This nanobody is the first incumbent: QVQLVESGGGLVQAGGSLRLSCAASGIKSWSLAMAWYRQDPGKQRALVARIIDELYIDYDDSVKGRFTISRDNAKNTVHLQMNSLKPEDTAVYYCNAVRGRSGGNYWGQGTQVTVSS

Its target is ribonuclease HII from Fokinia, an enzyme that cuts RNA strands paired with DNA: MILPNNEIERQYKTRTVIGADECGVGSLVGPVVSAAVVYDERLLSLSINDSKKLSAKKREVIYEALMNLEVEYAVGAASIDEIEKLNILNAAKLSMQRAIKMLQSPNCVTLIDGNRTIEVLDATVIPIVKGDTKSVTIAAASIIAKVTRDTIIQHMSSRYSGYKLEQNMGYATKYHIDALRRNGSTQYHRKCMLKKVLCYT

Backbone model:
Amino acid sequence: MILPNNEIERQYKTRTVIGADECGVGSLVGPVVSAAVVYDERLLSLSINDSKKLSAKKREVIYEALMNLEVEYAVGAASIDEIEKLNILNAAKLSMQRAIKMLQSPNCVTLIDGNRTIEVLDATVIPIVKGDTKSVTIAAASIIAKVTRDTIIQHMSSRYSGYKLEQNMGYATKYHIDALRRNGSTQYHRKCMLKKVLCYT
Amino acid sequence: QVQLVESGGGLVQAGGSLRLSCAASGIKSWSLAMAWYRQDPGKQRALVARIIDELYIDYDDSVKGRFTISRDNAKNTVHLQMNSLKPEDTAVYYCNAVRGRSGGNYWGQGTQVTVSS
């Protein structure tokens, strides 16, 4: 298995390189969360893999290692209300813009995961398809975003038993859909995303 | 070494106000979830208020409307504004911070709040 590396980052030797990724676009619950990380050669020492391929325990180990290295990072989010007002794709863009703005400088280049660019004032933003598998910096951002969002959902789950949010993280598992049919939605559910998933009969 | 330090406790008359503060040290950037708990003699610590990011705030029903939790990301601090204090609010108050889901759970040493009638 080939780990994300610094080959893209190295193309920008004279610039500060930022990597960013979002988490939670497909979830029915809670905010969408993005993270941005400043490239640091020490990231290579952590053997960071794509956040989607790691167990929760392994993600937590890597997260703690990132925090112990004191890598420069920022987190941005878009609320449930913002998702309702904007739609999920624009809310994810907003969360990413919020994270990037906290780190941006005149000499930076920002690598984002995906095939869509975003506008950030005075910033160079480059989309990298499957960037979390290619760029170590995007991969680090994916870990931070995932751990951050999972922590938020875990605390939300303490208010509402019966949905197993601490396990499914708000995604539309069979159990979660069945629970929605039995108990209805909660204040933490993204109402705009529920109609398609519930398939009324 | 991550350390949480509370301040702002003390003795106050019923109806008065206090502002508790908690500062995190030993970490540059902090943190997903911060909370205030209280402990009465012989009981387990109980949640008073929790804030996660700017999007999730949760209060115990007994303090809702009287207490306000807030955070200052630039100073890495969390605050609890305690208004309309009652004698039953008397307790040791603890700051809590969580850095990850399972690993970074930190507590302060506590600050005494005493509300006299």
């Amino acid at each position: 298995m080939i780990l994300p590396n610094n080959e893209i980052e190295r193309q920008y030797k004279t610039r500060t390189v930022i990597g960013a990724d979002e988490c939670g676009v497909g979830s029915l619950v809670g905010p969408v969360v993005s993270a941005a990380v400043v490239y640091d050669e020490r990231l290579l020492s952590l053997s960071i893999n794509d956040s989607k391929k790691l167990s929760a325990k392994k993600r937590e180990v890597i997260y703690e290692a990132l925090m112990n290295l004191e890598v420069e990072y920022a987190v941005g989010a878009a609320s449930i209300d913002e998702i309702e007002k904007l739609n999920i794709l624009n809310a994810a863009k907003l969360s990413m813009q919020r994270a990037i703005k906290m780190l941006q400088s005149p000499n930076c280049v920002t690598l984002i995961d995906g095939n869509r660019t975003i506008e950030v004032l005075d910033a160079t933003v480059i989309p990298i398809v499957k960037g979390d598998t290619k760029s170590v910096t995007i991969a680090a951002a994916s870990i931070i975003a995932k751990v951050t969002r999972d922590t938020i959902i875990q605390h939300m789950s303490s208010r509402y038993s019966g949905y197993k949010l601490e396990q499914n993280m708000g995604y539309a598992t069979k159990y979660h859909i069945d629970a929605l049919r039995r108990n209805g939605s909660t204040q933490y559910h993204r109402k705009c995303m529920l109609k398609k998933v519930l398939c009324y009969t | 070494q991550v350390q949480l330090v509370e301040s702002g406790g003390g003795l106050v008359q019923a109806g008065g106000s206090l502002r508790l503060s908690c500062a995190a040290s030993g970490i540059k950037s902090w943190s997903l979830a911060m909370a205030w708990y209280r402990q009465d003699p012989g009981k387990q610590r109980a949640l008073v208020a929790r804030i996660i990011d700017e999007l999730y705030i949760d209060y115990d029903d007994s303090v809702k409307g009287r207490f306000t939790i807030s955070r200052d990301n630039a100073k890495n601090t969390v605050h609890l504004q305690m208004n309309s204090l009652k004698p039953e609010d008397t307790a040791v108050y603890y700051c809590n911070a969580v850095r990850g889901r399972s690993g970074g759970n930190y507590w302060g040493q506590g600050t005494q709040v005493t509300v006299s009638s």

Every structure and every effect on binding described here is computed, and none has been measured at the bench. Residues are numbered sequentially along each chain, so the nanobody numbers may differ from standard antibody schemes.

What does the site look like? Much of it is helical. One stretch of the target offers Glu60, Glu64, Met67 and Asn68, a mix of negative charge, grease and polarity. Another offers Thr148, Thr151, Ile152, His155, Met156 and Arg159. Ala77 on a strand and Tyr188 in a loop lie at the edge.

How does the starting nanobody meet it? In CDR1, Leu32 rests on the target's Thr148 and Thr151. In CDR2, Arg50 hydrogen-bonds to His155, Ile52 covers Ile152 and His155, Tyr56 reaches Met156 and Tyr188, and Asp58 forms a salt bridge with Arg159. In CDR3, Arg99 pairs with Glu64, while Arg101 pairs with Asp150 and its backbone hydrogen-bonds to Glu60.

Each mutant below alters the current incumbent. Try to answer each question before reading on.

## S29F in CDR1

What happens when a small polar residue at the rim becomes a large aromatic one? The substitution is S29F. In the incumbent, the binder's Ser29 only grazes the target's Tyr73.

Prediction: S29F is predicted to be harmless, but it brings no gain, so the incumbent stays. Phe29 finds no lasting contact with the target. Probably the ring has no surface within reach here, so its size counts for little.

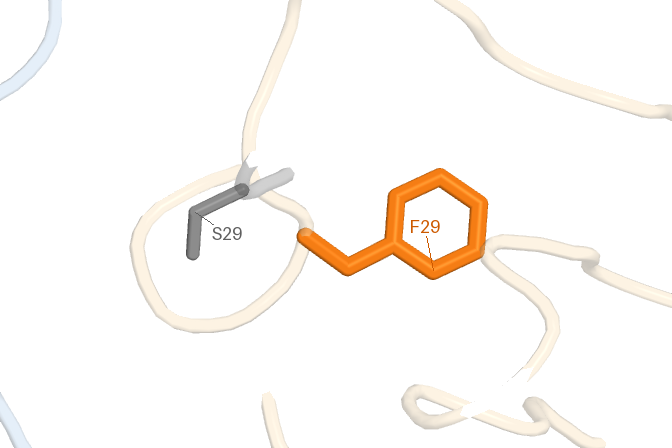
S29F in close-up, with the old binder laid onto the new pose: old side chain gray, new one orange, and no target residue close enough to be drawn. Throughout, dashed lines are the polar contacts of just the one model drawn; only those that persist from model to model count as bonds in the text.

## S102Y in CDR3

Can a bigger side chain find more to do beside Glu60? The substitution is S102Y. The binder's Ser102 makes only slight contact with the target's Glu60.

Prediction: S102Y is predicted to improve binding, and the mutant becomes the incumbent. Tyr102 now lies against Ala56, Lys57 and Glu60 of the target, and its backbone hydrogen-bonds to Glu60. Nearby, Arg101 gives up its packing on Glu60 and its hydrogen bond to Gln154. The likely reason for the gain is the broad aromatic ring, which covers surface that serine is too small to reach.

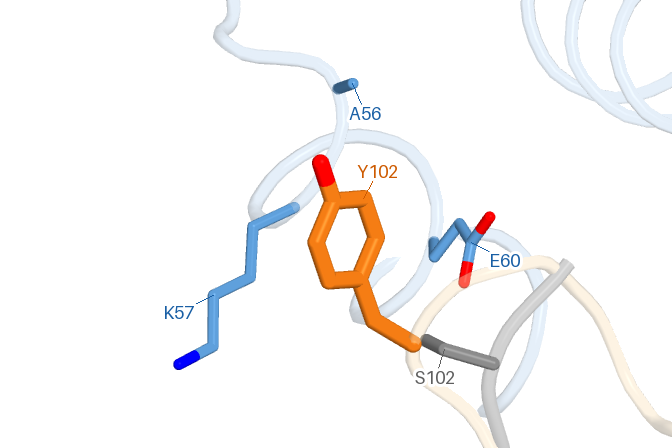
S102Y in close-up, with the target's Ala56, Lys57 and Glu60.

## D53N and R101S, in CDR2 and CDR3

What if one substitution removes a negative charge and another removes a positive one? The pair is D53N and R101S. Asp53 just brushes the target's Val75. Arg101 lies against Gln154, hydrogen-bonds through its side chain to the backbone of Glu166, and through its own backbone to Glu60.

Prediction: together, the two substitutions are predicted to be harmless, and the incumbent stays. Asn53 packs on Thr148 and hydrogen-bonds to it. Ser101 keeps the backbone hydrogen bond to Glu60 and adds one from its side chain, but the contacts with Gln154 and Glu166 go, as does Ser29's contact with Met67. Gains and losses may roughly cancel, though the pair can't show what either substitution does alone.

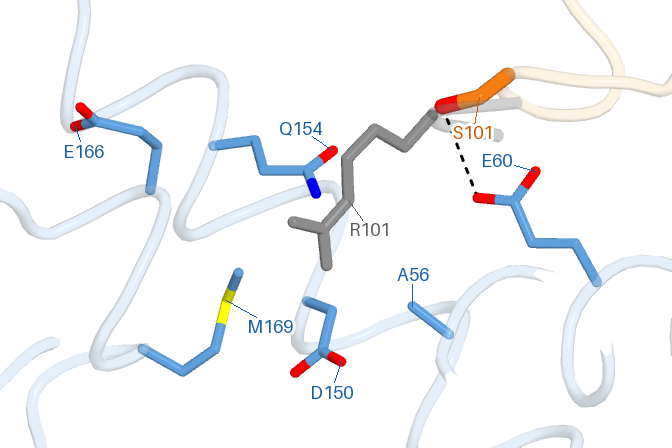
R101S in close-up, with the target's Ala56, Glu60, Asp150, Gln154, Glu166 and Met169.

## Y59S in CDR2

Does a tyrosine at the edge of CDR2 earn its place? The substitution is Y59S. Tyr59 has only a faint contact with the target's Arg159.

Prediction: Y59S is predicted to make little difference to binding, so the incumbent is kept. Ser59 hydrogen-bonds to Arg159 through its backbone. The tyrosine ring had little hold on the target, which probably explains why trimming it costs so little.

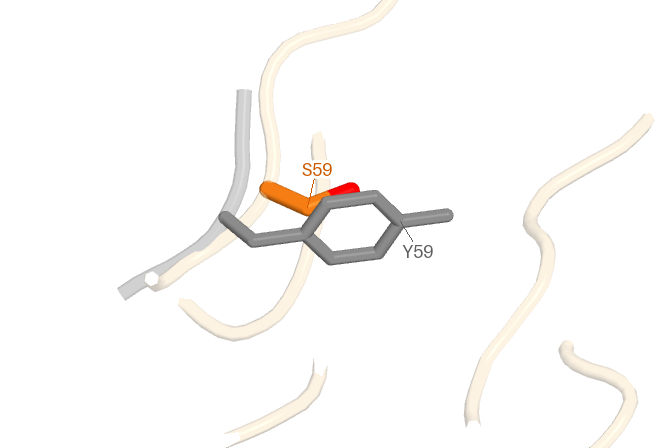
Y59S in close-up, with no target residue close enough to be drawn.

## Y102P in CDR3

How would proline fare where Tyr102 now sits? The substitution is Y102P. Tyr102 covers the target's Ala56, Lys57 and Glu60, and its backbone hydrogen-bonds to Glu60.

Prediction: Y102P is predicted to impair binding, and the incumbent stays. Pro102 touches only Glu60, and the backbone hydrogen bonds from positions 101 and 102 both disappear. Ser29 also loses Met67, and Leu55 loses Val75. New contacts from Arg99 to Met67 and from Arg101 to Gln154 don't appear to compensate. Proline is smaller and has no aromatic ring, so it probably can't cover the same patch.

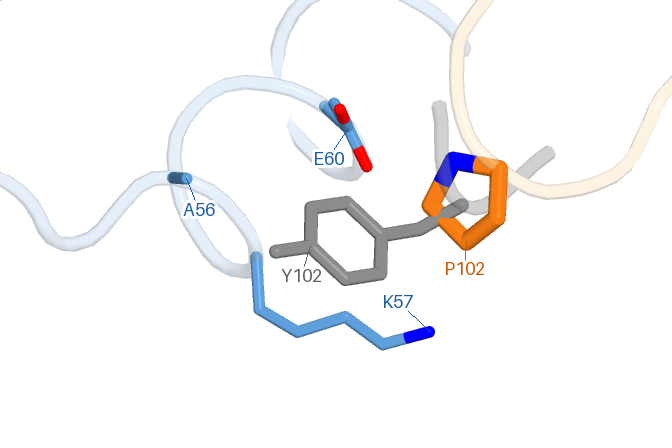
Y102P in close-up, with the target's Ala56, Lys57 and Glu60.

## G103L in CDR3

Next door, is there room for a greasy side chain in place of none? The substitution is G103L. Gly103 hydrogen-bonds to the target's Glu60 through its backbone.

Prediction: G103L is predicted to be harmless, leaving the incumbent in place. Leu103 packs against Glu60, Val61 and Glu64, but the backbone hydrogen bond is gone. Elsewhere, Lys28 picks up a contact with Asn68. The new packing may simply offset the lost hydrogen bond.

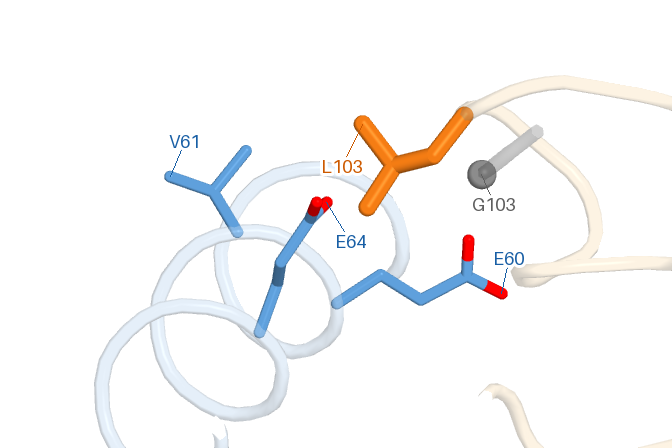
G103L in close-up, with the target's Glu60, Val61 and Glu64.

## I52L and D58K in CDR2

What do a subtle change of shape and a reversal of charge do together? The substitutions are I52L and D58K. Ile52 packs on the target's Thr151, Ile152 and His155. Asp58 lies against Arg159 and forms a salt bridge with it.

Prediction: the pair is predicted to weaken binding severely, and the incumbent stays. The model doesn't settle on a trustworthy placement for this mutant, so there are no new contacts to interpret. One plausible cause is that Lys58 sets a positive charge against the positive Arg159. Still, the two substitutions arrive together, and neither can be blamed alone.

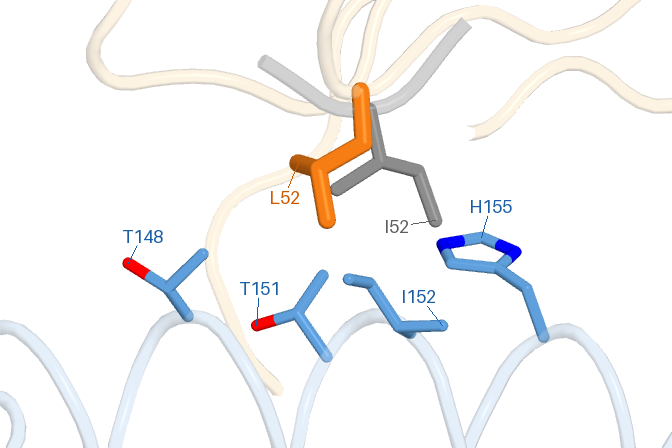
I52L in close-up, with the variant laid onto the earlier design's pose and the target's Thr148, Thr151, Ile152 and His155.

## S29E and L55M, in CDR1 and CDR2

Can the rim take a negative charge while a greasy contact swaps leucine for methionine? The substitutions are S29E and L55M. Ser29 touches the target's Met67, and Leu55 packs on Val75 and Ala77.

Prediction: this mutant is predicted to diminish binding, so the incumbent holds. Glu29 still touches Met67, while Met55 keeps Ala77 but loses Val75. That lost greasy contact may contribute, but the pair doesn't reveal which substitution matters more.

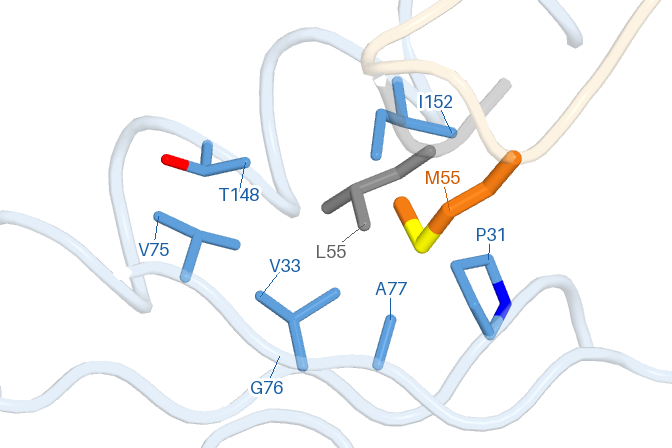
L55M in close-up, with the target's Pro31, Val33, Val75, Gly76, Ala77, Thr148 and Ile152.

## I52L and G100Y, in CDR2 and CDR3

Would a second tyrosine in CDR3 help, alongside leucine at position 52? The substitutions are I52L and G100Y. Ile52 packs on the target's Thr151, Ile152 and His155, and Gly100 barely meets Glu60 and Thr151.

Prediction: the two together are predicted to be harmful, and the incumbent stays. Yet Tyr100 packs on Glu60, Tyr63 and Glu64 and hydrogen-bonds to Glu64, while Trp30 gains Met67. On the other side, Leu52 loses His155, Ser29 loses Met67, and Arg99 no longer packs on Glu64. These contacts don't explain the result, and neither substitution can be singled out.

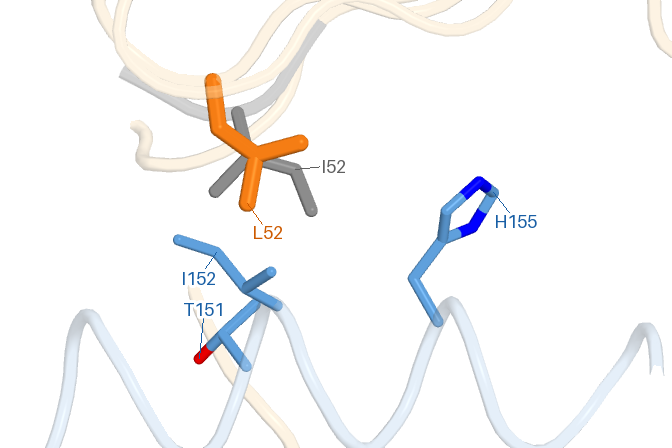
I52L in close-up, with the target's Thr151, Ile152 and His155.

## D58P in CDR2

How much does the salt bridge at position 58 matter? The substitution is D58P. Asp58 packs on the target's Arg159 and pairs with its opposite charge.

Prediction: D58P is predicted to leave binding about where it was, and the incumbent remains. Pro58 makes no lasting contact with the target, so the salt bridge is lost without a clear penalty. Perhaps the pair adds little because both charges are also comfortable in water.

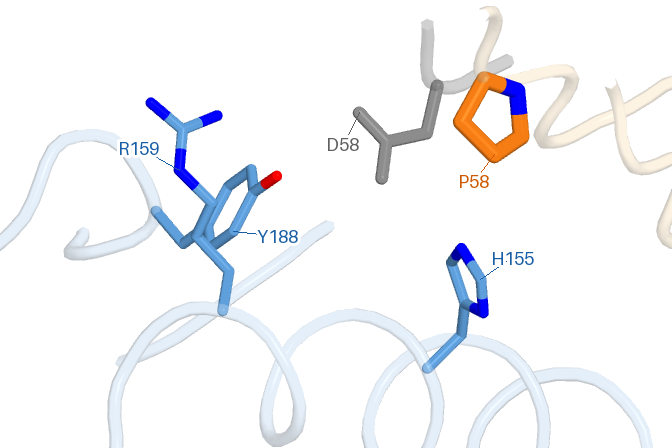
D58P in close-up, with the target's His155, Arg159 and Tyr188.

## Y102K in CDR3

Could a long, positively charged chain stand in for Tyr102 beside Glu60? The substitution is Y102K. Tyr102 packs on the target's Ala56, Lys57 and Glu60, with a backbone hydrogen bond to Glu60.

Prediction: Y102K is predicted to weaken binding, so the incumbent stays. Lys102 keeps the backbone hydrogen bond but loses the packing. Arg101 gains a salt bridge with Asp150, which doesn't seem to make up the difference. The likely shortfall is the missing aromatic ring.

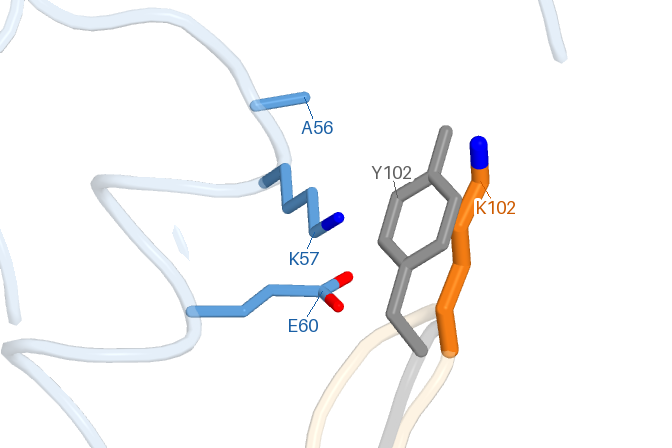
Y102K in close-up, with the target's Ala56, Lys57 and Glu60.

## L32G and Y56R, in CDR1 and CDR2

What if one greasy contact is stripped away and an aromatic one becomes charged? The substitutions are L32G and Y56R. Leu32 packs on the target's Tyr63, Val147 and Thr148. Tyr56 packs on Ile152 and Met156 and hydrogen-bonds to Tyr188.

Prediction: the pair is predicted to impair binding badly, and the incumbent stays. No reliable placement emerges, so the new contacts can't be read. Glycine has no side chain with which to replace leucine's packing, which may be part of the cause, but the share of each substitution is unknown.

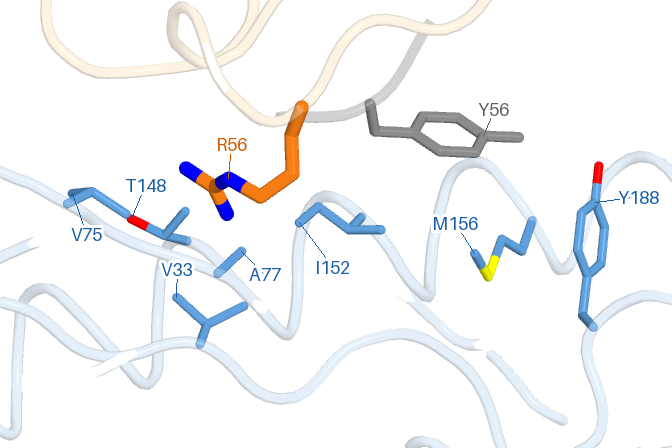
Y56R in close-up, with the target's Val33, Val75, Ala77, Thr148, Ile152, Met156 and Tyr188.

## G100E in CDR3

How does position 100 respond to a negative charge? The substitution is G100E. Gly100 has slight contact with the target's Glu60 and Thr151.

Prediction: G100E is predicted to be harmful, and the incumbent is unchanged. Glu100 packs on Glu60 and Tyr63, but its charge sits close to the like charges of Glu60 and Glu64. Repulsion is the likely reason, and Arg101's new hydrogen bond to Gln154 doesn't appear to rescue the mutant.

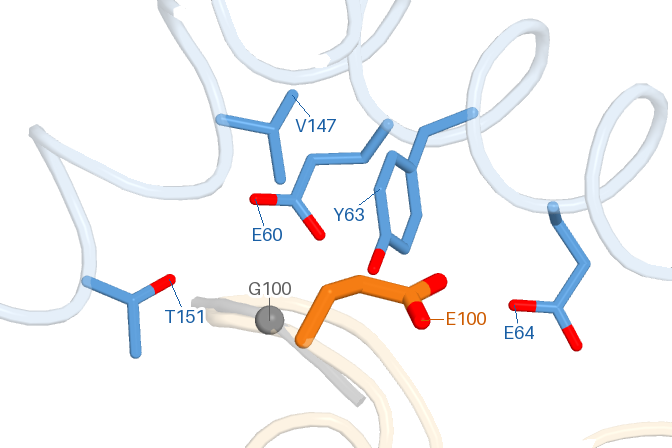
G100E in close-up, with the target's Glu60, Tyr63, Glu64, Val147 and Thr151.

## R101Y in CDR3

Does position 101 need its positive charge? The substitution is R101Y. Arg101 packs on the target's Gln154, its side chain hydrogen-bonds to the backbone of Glu166, and its backbone hydrogen-bonds to Glu60.

Prediction: R101Y is predicted to be harmless, without displacing the incumbent. Tyr101 keeps the packing on Gln154 and the backbone hydrogen bond to Glu60. The link to Glu166 goes, as does Ser29's contact with Met67. The contacts that survive may be the ones that count most here.

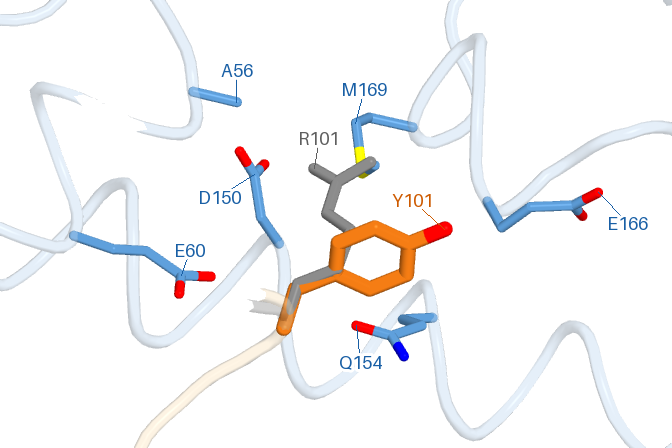
R101Y in close-up, with the target's Ala56, Glu60, Asp150, Gln154, Glu166 and Met169.

## I52V in CDR2

What does a slightly shorter greasy side chain do at position 52? The substitution is I52V. Ile52 packs on the target's Thr151, Ile152 and His155.

Prediction: I52V is predicted to strengthen binding, and the mutant becomes the incumbent, carrying Val52 alongside Tyr102. Val52 keeps Thr151 and Ile152 but gives up His155. The contacts show only a loss, so they don't explain the gain.

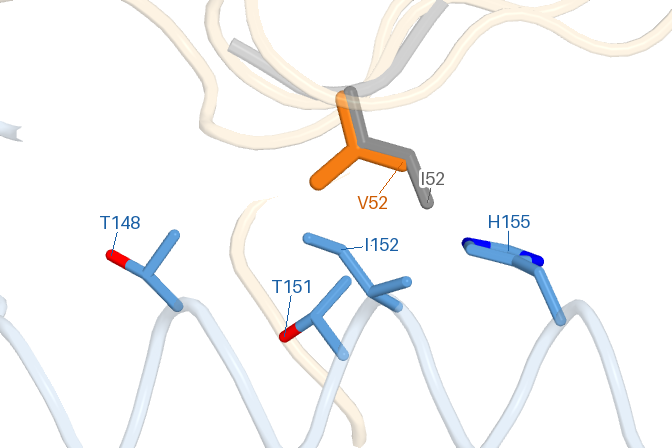
I52V in close-up, with the target's Thr148, Thr151, Ile152 and His155.

## Y56W and R99L, in CDR2 and CDR3

What follows when an aromatic residue grows and a salt bridge is given up? The substitutions are Y56W and R99L. Tyr56 packs on the target's Ile152 and Met156 and hydrogen-bonds to Tyr188. Arg99 packs on Glu64 and forms a salt bridge with it.

Prediction: together they are predicted to boost binding, and the mutant becomes the incumbent. Trp56 now packs on Ile152, His155, Met156 and Tyr188, while Leu99 barely meets Glu60 and Glu64. Leu55 trades Ile152 for Gly76. Tryptophan's larger aromatic surface is a plausible source of the gain, but the pair doesn't isolate it.

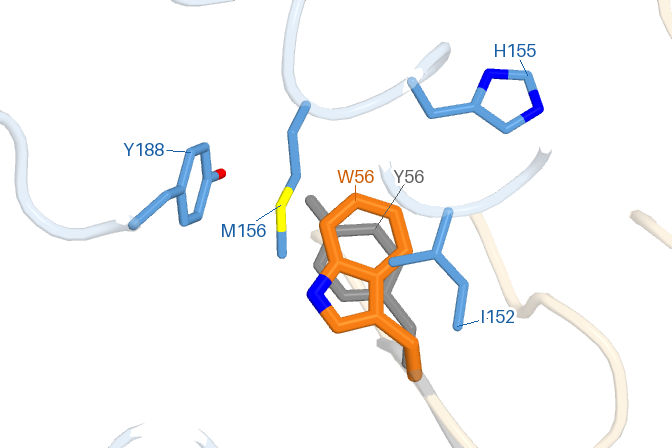
Y56W in close-up, with the target's Ile152, His155, Met156 and Tyr188.

## What this target wants from a binder

The last incumbent is the best design overall. It carries S102Y, I52V, Y56W and R99L, and is predicted to bind far better than the starting nanobody: QVQLVESGGGLVQAGGSLRLSCAASGIKSWSLAMAWYRQDPGKQRALVARIVDELWIDYDDSVKGRFTISRDNAKNTVHLQMNSLKPEDTAVYYCNAVLGRYGGNYWGQGTQVTVSS

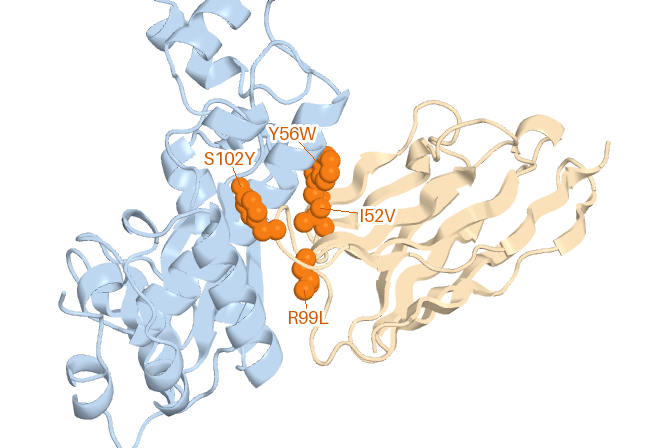
The whole final complex, with the target in pale blue, the binder in pale orange, and the side chains that differ from the start as orange spheres.

Where should a designer look first? The predictions favor tyrosine at position 102, over the target's Ala56, Lys57 and Glu60. Serine, proline and lysine all do worse there, and the lysine mutant suggests that the backbone hydrogen bond to Glu60 isn't enough without the ring.

In CDR2, they favor a compact greasy residue at position 52, facing Thr151 and Ile152. Valine beats isoleucine, while leucine appears only in two losing pairs, so its own effect stays uncertain. A broad aromatic residue suits position 56, among Ile152, His155, Met156 and Tyr188, although tryptophan's gain is shared with R99L. Leu32 and Leu55 supply further greasy packing, and the mutants that replace them fare worse, though always with a second substitution present.

What should be avoided? Negative charge at position 100, close to Glu60 and Glu64, is predicted to hurt. Glycine is the safer choice there, since tyrosine also loses, though only when paired with I52L. Lysine at position 58, facing Arg159, is suspect but untested alone.

Where is there freedom? Position 58 tolerates losing its salt bridge, and position 101 accepts tyrosine, and also serine when Asn53 comes with it. Positions 29, 59 and 103 each tolerate at least one substitution. For this site, then, the predictions favor well-placed aromatic and greasy packing, and they don't show that every salt bridge must be kept.